The target is an SCP2 domain-containing protein from Chromadorea, possibly just one domain of it: MMRDRAGKPKKTGSKSKSWDIDKKDRNREKTETETKDVVKQNPDAARSVKASVLYVITQNGKEAGKFTLDLKNEPFSVYQGDVKNGEKPTATVTVDDEDFVKIASGQLAPQKALMSGKLKVKGNVMVLQKLQGVMEKQKSKL

The starting design is a minibinder of 91 residues: SDDDDEEIAKLLYIAKWSKKTVEKKLRRAKGAKARRVAREFRTAVREFTEVKREYAALKASGKSKSKAAKKRIKSRLRSIAYRFLDLEDEV

The predicted pose of the binder on its target:
Amino acid sequence: MMRDRAGKPKKTGSKSKSWDIDKKDRNREKTETETKDVVKQNPDAARSVKASVLYVITQNGKEAGKFTLDLKNEPFSVYQGDVKNGEKPTATVTVDDEDFVKIASGQLAPQKALMSGKLKVKGNVMVLQKLQGVMEKQKSKL
Amino acid sequence: SDDDDEEIAKLLYIAKWSKKTVEKKLRRAKGAKARRVAREFRTAVREFTEVKREYAALKASGKSKSKAAKKRIKSRLRSIAYRFLDLEDEV
């Protein structure tokens, strides 16, 4: 009676697998959408970045997705996958999906993430500082 | 080595970035806590200036390959970067 009606493991297990897949997709999609919105709302700040950034999003240490933020060429864009035409990104940023959400929301300072190894950058790290400047401009409007 | 120089460059950049963040927060901060953080910040800035000068002197001196000197500089820079990060959180 109590185990069968409490059925927590069975109900939770079934829905949690489906829910986990949907959650991972929503986190990635939410972050990409937020990045697009910040760029659109802050065109002068975005124009000052003059760089392309490849984000490599990981889960449990394994690559789970990639997207490119192109602030090098107008019109600016955010799209899935590597930089188009085989071009080399100005910077490649590798970060866990949950840490990325914390950085984007301001819960985790990018400088702290770099020191702890949660955020890894190949290429020009100054791009991250410029990108944080764009995020700060967005916050000042709110 | 070249690896040591790359790590020192990374630590210099992170420290510089966190230093700027503390400066920005202190411009808006008020009260006794902000004054205490400002005093500790000035001390950390002096230490940062000193280690930057030491690294520049090392590079100029022909001792630029000294592993022991670079290890000391990395340790100091790491400590300074963490101190700026702590101050960043306190403001």

The site on the target is mostly helical, made up of Pro110, Gln111, Lys112, Leu114 and Met115, then Val125, Met126, Leu128, Gln129 and Gln132. Between these stretches lie Val121 in a strand and Gly123 and Asn124 in a loop. The binder faces them with its first and third helices. Every residue below with a number over 100 is the target's, and all others are the binder's.

All structures and verdicts here come from computation, with no affinity ever measured. Each candidate is built from, and compared with, the incumbent, the best design so far.

Q: Lys24, in the first helix, forms a salt bridge with the target's Glu136. What happens if we reverse its charge, Lys24 to Glu?

A: The candidate scores about level with the starting design, which remains the incumbent. Glu24 makes no lasting contact with the target, so the salt bridge probably contributes little, as is common for ion pairs exposed to water.

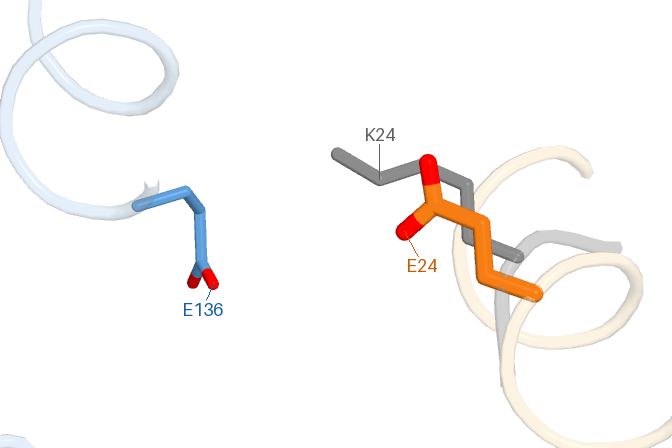
Lys24 to Glu beside Glu136, with the old side chain in gray, the new one in orange and the target in blue. In every panel, a dashed line is a polar contact in that particular model; a bond that most other predictions lack is treated as absent in the text.

Q: Tyr13, in the first helix, lies against Val125, Met126 and Gln129 and hydrogen-bonds to Gln129. What does Tyr13 to Gln do?

A: It is predicted to strengthen binding, and Gln13 is carried forward. The glutamine retains only the Val125 contact, but its neighbors gain: Ile14 reaches Gln111, Trp17 reaches Val125, and Arg78 meets Met115, though Leu85 leaves Met115. Removing the bulky ring may let the helix settle more comfortably.

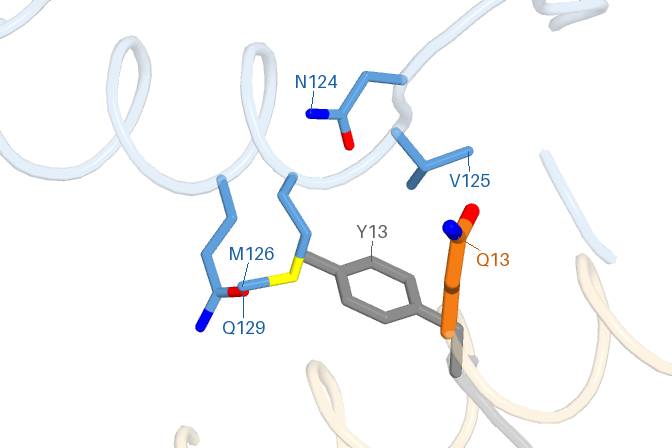
Tyr13 to Gln, with Asn124, Val125, Met126 and Gln129.

Q: Leu11, also in the first helix, rests on Met115. How does Leu11 to Asn fare?

A: It scores below the incumbent. Asn11 only grazes Met115 and Ile14 loses Gln111, although Arg78 gains a hydrogen bond to the Met115 backbone. A short polar amide is probably a poor partner for methionine's greasy side chain.

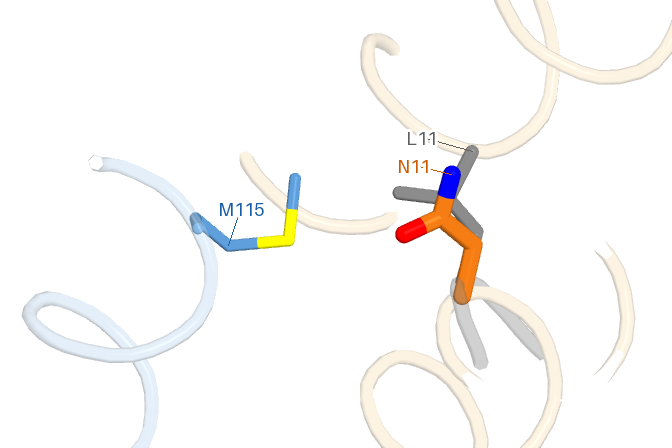
Leu11 to Asn, with Met115.

Q: Ile14, one turn along, contacts Gln111, Leu114 and Met115. What about Ile14 to Thr?

A: This mutation is predicted to destabilize the complex and is dropped. Thr14 still meets Leu114 and Met115, but not Gln111. Being both smaller and more polar, it likely covers this hydrophobic patch less well.

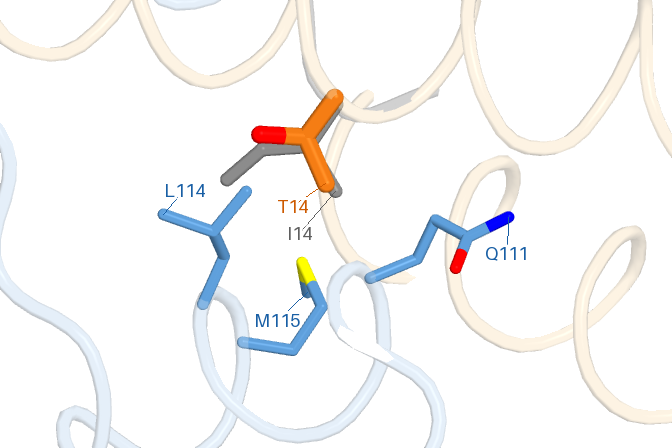
Ile14 to Thr, with Gln111, Leu114 and Met115.

Q: Leu11 touches Met115, Gln13 touches Val125, and Ser18 brushes Gln111. What if we combine Leu11 to Ile, Gln13 to Phe and Ser18 to Trp?

A: The candidate falls far below the incumbent in score. Phe13 covers Val125 and Met126, and Trp18 leans on Gln111 and Lys112, but Ile11 hardly reaches Met115. Elsewhere Trp17 loses Val125, Ala81 loses Met115 and Leu85 loses Gln111. The added rings may prop the surfaces apart, though no single mutation can be blamed.

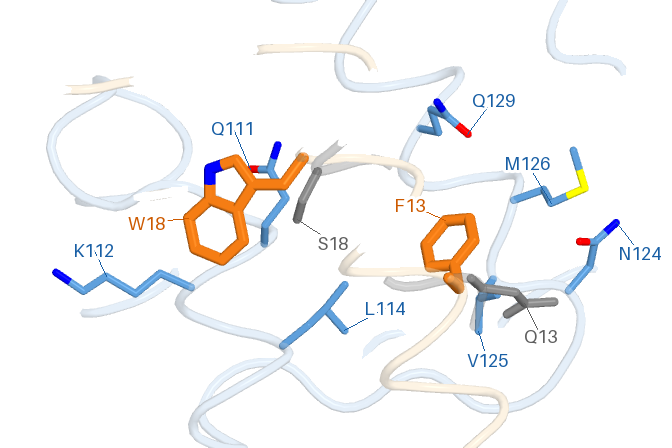
Gln13 to Phe and Ser18 to Trp, with target residues including Gln111, Lys112, Val125 and Met126.

Q: Return to Ile14 and its partners Gln111, Leu114 and Met115. What do you expect from Ile14 to Val?

A: Binding is predicted to weaken, so isoleucine stays. Like threonine, valine keeps Leu114 and Met115 and gives up Gln111. Since valine is nonpolar, the shared problem seems to be size: both are a carbon or more short of isoleucine.

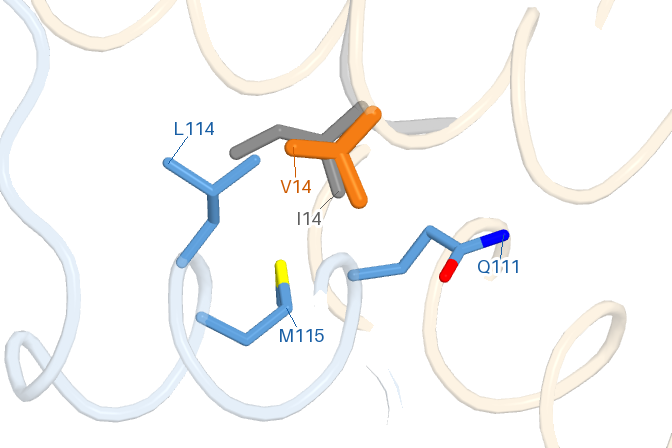
Ile14 to Val, with Gln111, Leu114 and Met115.

Q: In the first helix, Lys16 and Val22 have no regular partner on the target, and Lys20 just skims Gln129. What comes of Lys16 to Leu, Lys20 to Asn and Val22 to Leu together?

A: This candidate scores above the incumbent and replaces it, carrying all three mutations. Leu16 lies against Met126 and Asn20 hydrogen-bonds to Gln129, while Leu22 stays clear of the target. Leu11 and Arg78 slip off Met115. Leucine against methionine and amide against amide are both plausible gains, but we cannot divide the credit.

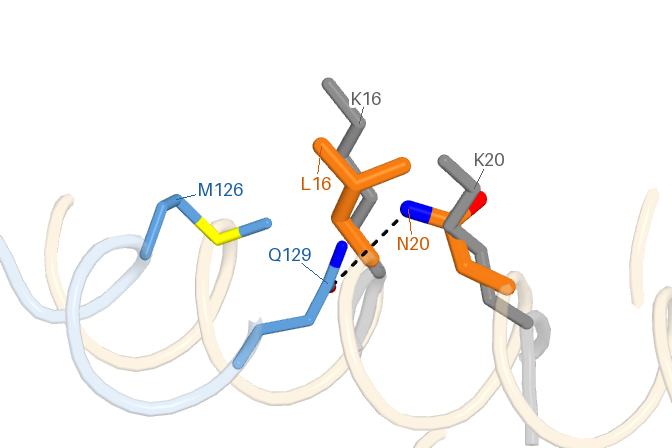
Lys20 to Asn and Lys16 to Leu, with Met126 and Gln129.

Q: Leu11 now lacks a steady contact, Leu16 sits on Met126, and Leu85 in the third helix touches Gln111 and Lys112. How do Leu11 to Phe, Leu16 to Met and Leu85 to Gln turn out?

A: They are predicted to destabilize the complex greatly, and none is kept. Phe11 and Arg78 reach Met115, and Gln85 holds both of leucine's partners while adding a hydrogen bond to the Gln111 backbone. However, Met16 only skirts Met126 and Gln129, and Ile14 loses Gln111. Poorer hydrophobic packing at 16 or 85 may matter, but the contacts do not readily explain so large a drop.

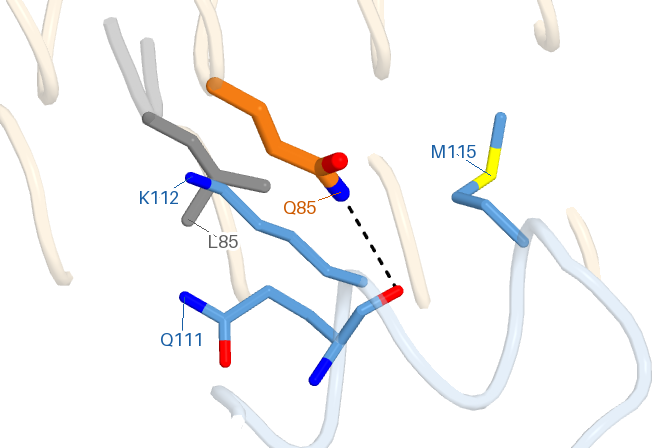
Leu85 to Gln, with Gln111, Lys112 and Met115.

Q: Lys71, in the third helix, makes no consistent contact with the target. What is the effect of Lys71 to Arg?

A: The score is essentially unchanged, and the incumbent stands. Arg71 does not engage the target either, as we might expect when one positive residue replaces another away from the interface.

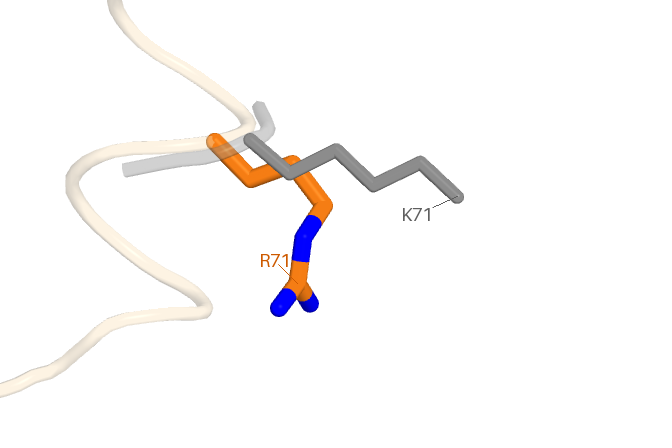
Lys71 to Arg, with no target residue near enough to draw.

Q: Gln13 now hydrogen-bonds to the Val125 backbone and touches Val125 and Met126. Ile14 meets Gln111, Leu114 and Met115, and Arg78 grazes Met115. What follows from Gln13 to Glu, Ile14 to Asp and Arg78 to Tyr?

A: The candidate scores far below the incumbent and is discarded. It has no reliably predicted placement on the target, so we cannot read new contacts. Burying aspartate's charge against Leu114 and Met115 is a likely cost, though the other mutations may contribute.

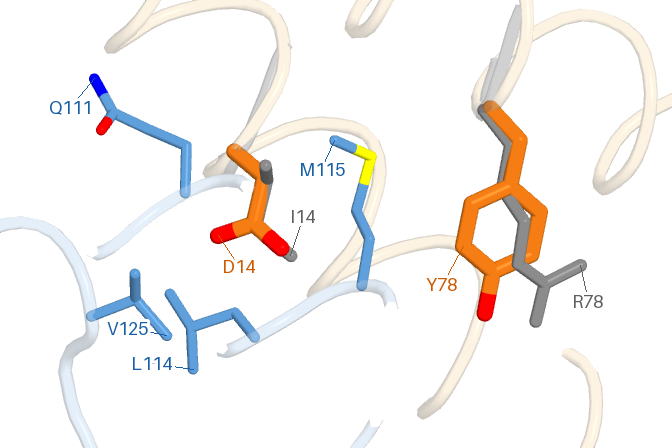
Ile14 to Asp and Arg78 to Tyr, overlaid on the earlier design's pose, with Gln111, Leu114, Met115 and Val125.

Q: Tyr82, in the third helix, lies against Met115. Where does Tyr82 to Trp leave us?

A: The mutation is predicted to stabilize the complex, giving a new incumbent. Trp82 spans both Met115 and Lys112, and Leu11 and Arg78 return to Met115. The broader ring probably covers more of the methionine and of the lysine's hydrocarbon stem. Ile14 loses Gln111 here too, so that lost contact alone is unlikely to explain the valine and threonine results.

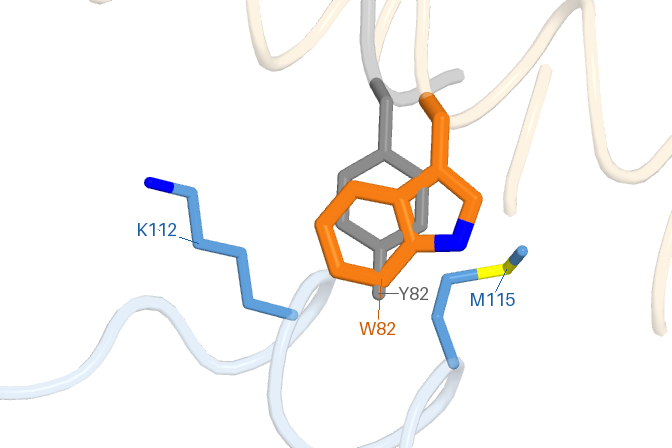
Tyr82 to Trp, with Lys112 and Met115.

Q: In the first helix, Trp17 nestles among Pro110, Gln111, Leu114, Val125, Leu128, Gln129 and Gln132, hydrogen-bonding to Gln132. Lys10 hydrogen-bonds to the Val121 backbone, and Ser18 brushes Gln111. What about Lys10 to Gln, Trp17 to Gln and Ser18 to Ala?

A: Predicted binding weakens sharply, and the incumbent is retained. The binder shifts, leaving Gln17 against Met126 and hydrogen-bonded to Gln129. Gln10 keeps the backbone bond and adds Val125, while Ala18 loses touch with the target. Gln13 loses its backbone bond, and both it and Leu16 leave Met126. Vacating the tryptophan's pocket is the likeliest cause, although this candidate does not isolate it.

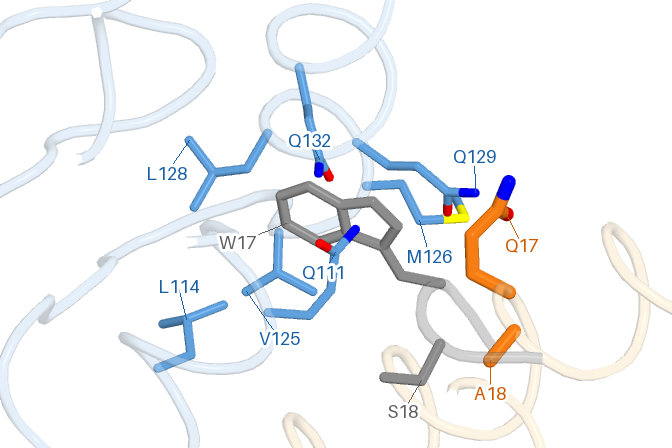
Trp17 to Gln and Ser18 to Ala, with target residues including Gln111, Leu114, Met126, Gln129 and Gln132.

Q: Trp82 covers Lys112 and Met115. How does Trp82 to Arg compare?

A: It scores below the incumbent, so tryptophan stays. Arg82 has only glancing contact with Met115, and Leu11 comes away from that residue. A flexible, positive side chain near Lys112 probably cannot substitute for the flat aromatic surface that tyrosine offers and tryptophan extends.

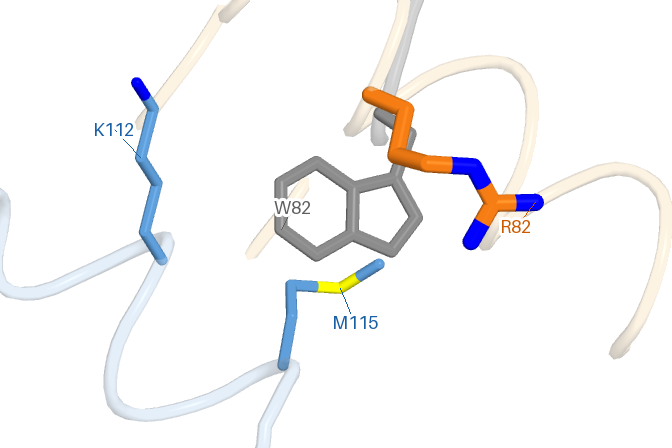
Trp82 to Arg, with Lys112 and Met115.

Q: Ile14 touches Leu114 and Met115, Ser18 skims Gln111, and Asn20 hydrogen-bonds to Gln129. What results from Ile14 to Thr, Ser18 to Gln and Asn20 to Gln?

A: A large destabilization is predicted, and the candidate is set aside. Thr14 and Gln20 keep the old partners, Gln18 settles against Gln111, and Leu85 gains Met115. Meanwhile Leu11 loses Met115 and Trp82 loses Lys112. Thr14 was unfavorable by itself in an earlier design and probably contributes, but these modest contact changes leave the size of the loss unexplained.

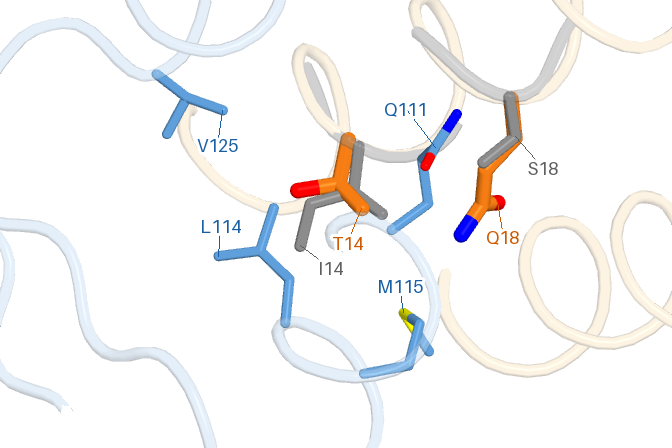
Ile14 to Thr and Ser18 to Gln, with Gln111, Leu114, Met115 and Val125.

Q: Ile14 rests on Leu114 and Met115, Trp17 occupies its pocket, and Leu85 meets Gln111 and Lys112. What happens with Ile14 to Met, Trp17 to Gln and Leu85 to Asp?

A: The incumbent stays, as this candidate scores far below it and yields no trustworthy bound arrangement. Making hydrophobic positions polar on both helices plausibly removes too much of the interface. We cannot tell whether methionine alone would suit position 14.

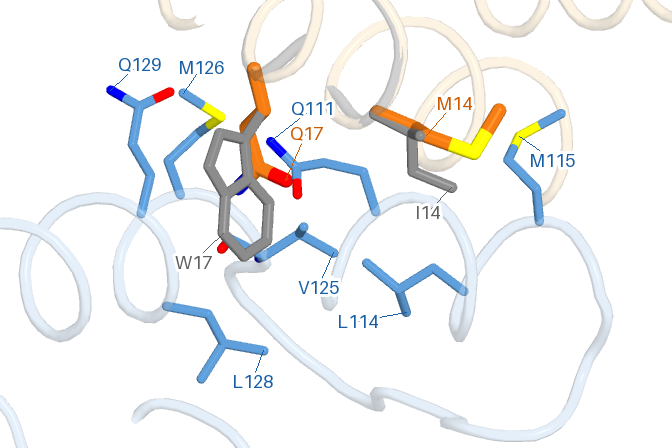
Trp17 to Gln and Ile14 to Met, overlaid on the earlier design's pose, with target residues including Leu114, Met115, Val125 and Leu128.

Q: Gln13 lies against Val125 and Met126 and hydrogen-bonds to the Val125 backbone. What does Gln13 to Ser do?

A: Predicted binding stays about the same, and Gln13 remains. Ser13 touches both residues without the backbone bond, and Asn20 loses its bond to Gln129. Neither bond appears essential, which suggests that the earlier gain at 13 owes more to removing tyrosine than to adding glutamine.

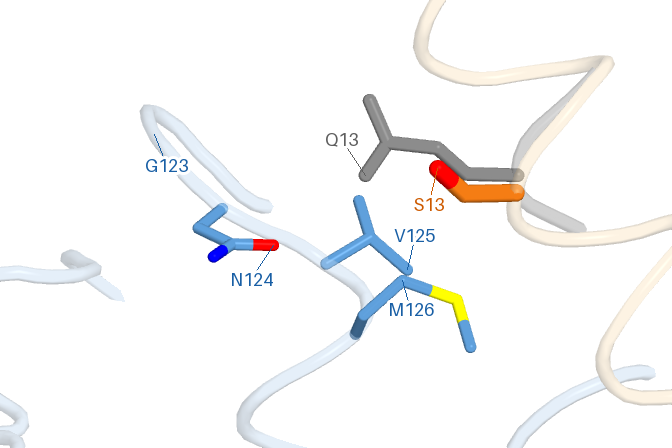
Gln13 to Ser, with Gly123, Asn124, Val125 and Met126.

Q: Trp17 reaches from Pro110, Gln111 and Leu114 across to Val125, Leu128, Gln129 and Gln132. What is the verdict on Trp17 to Thr?

A: It is predicted to weaken binding severely and is not adopted. Thr17 touches just Gln111 and Gln129, hydrogen-bonding to the latter. Gln13 and Asn20 lose their hydrogen bonds, and Leu16 leaves Met126. This single mutation points to the tryptophan as an anchor that fills the pocket and holds its neighbors in place, consistent with both Gln17 candidates.

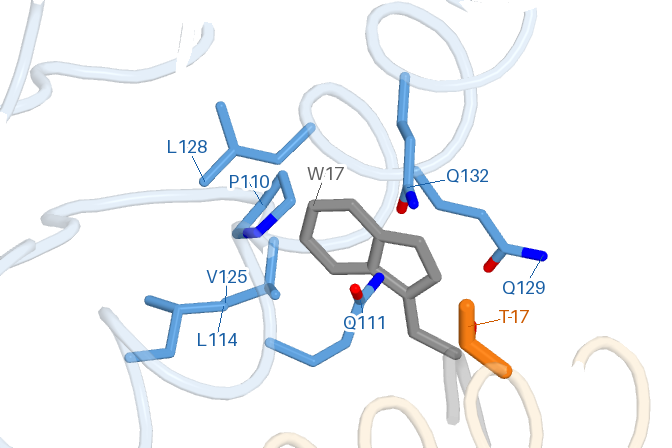
Trp17 to Thr, with Pro110, Gln111, Leu114, Val125, Leu128, Gln129 and Gln132.

The best design overall carries Tyr13 to Gln, Lys16 to Leu, Lys20 to Asn, Val22 to Leu and Tyr82 to Trp. It scores far above the start, and its interface is predicted with confidence.

Its sequence is: SDDDDEEIAKLLQIALWSKNTLEKKLRRAKGAKARRVAREFRTAVREFTEVKREYAALKASGKSKSKAAKKRIKSRLRSIAWRFLDLEDEV

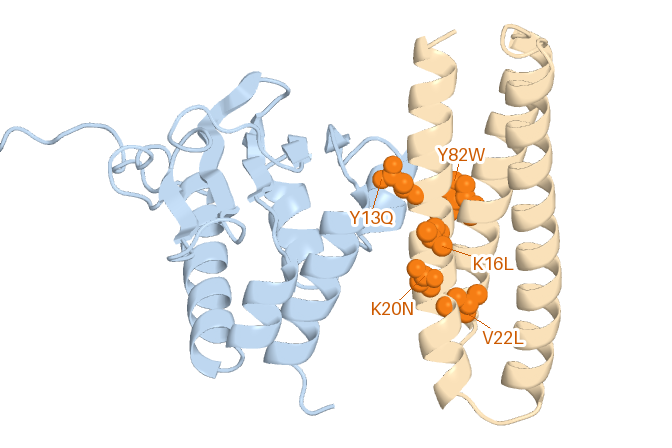
The whole final complex, with the target in pale blue, the binder in pale orange and the side chains that differ from the start as orange spheres.

What, then, does this target want? The predictions favor a hydrophobic center, with tryptophan at binder position 17 between the target's two helical stretches and isoleucine at 14 against Leu114 and Met115. Around Met115 they favor a broad aromatic ring at 82, tryptophan over tyrosine or arginine, and leucine over asparagine at 11. Leu85 lies beside Gln111 and Lys112, though it is never varied alone.

Along the other edge, they favor a modest, neutral polar residue at 13, with glutamine and serine about equal. Leu16 on Met126 and Asn20 by Gln129 are supported only as a group with Leu22. The best model also has Lys10 hydrogen-bonded to the Val121 backbone, Thr21 hydrogen-bonded to Gln111, Arg78 and Ala81 against Met115, and Asp89 in a salt bridge with Lys112, none of them tested singly. The mutations at 24 and 71 make little difference.

The predictions argue against smaller or polar side chains at 14 and 17, arginine at 82 and, less certainly, bulky rings at 13 or larger residues at 18. In these models, an extra hydrogen bond does not make up for lost hydrophobic packing.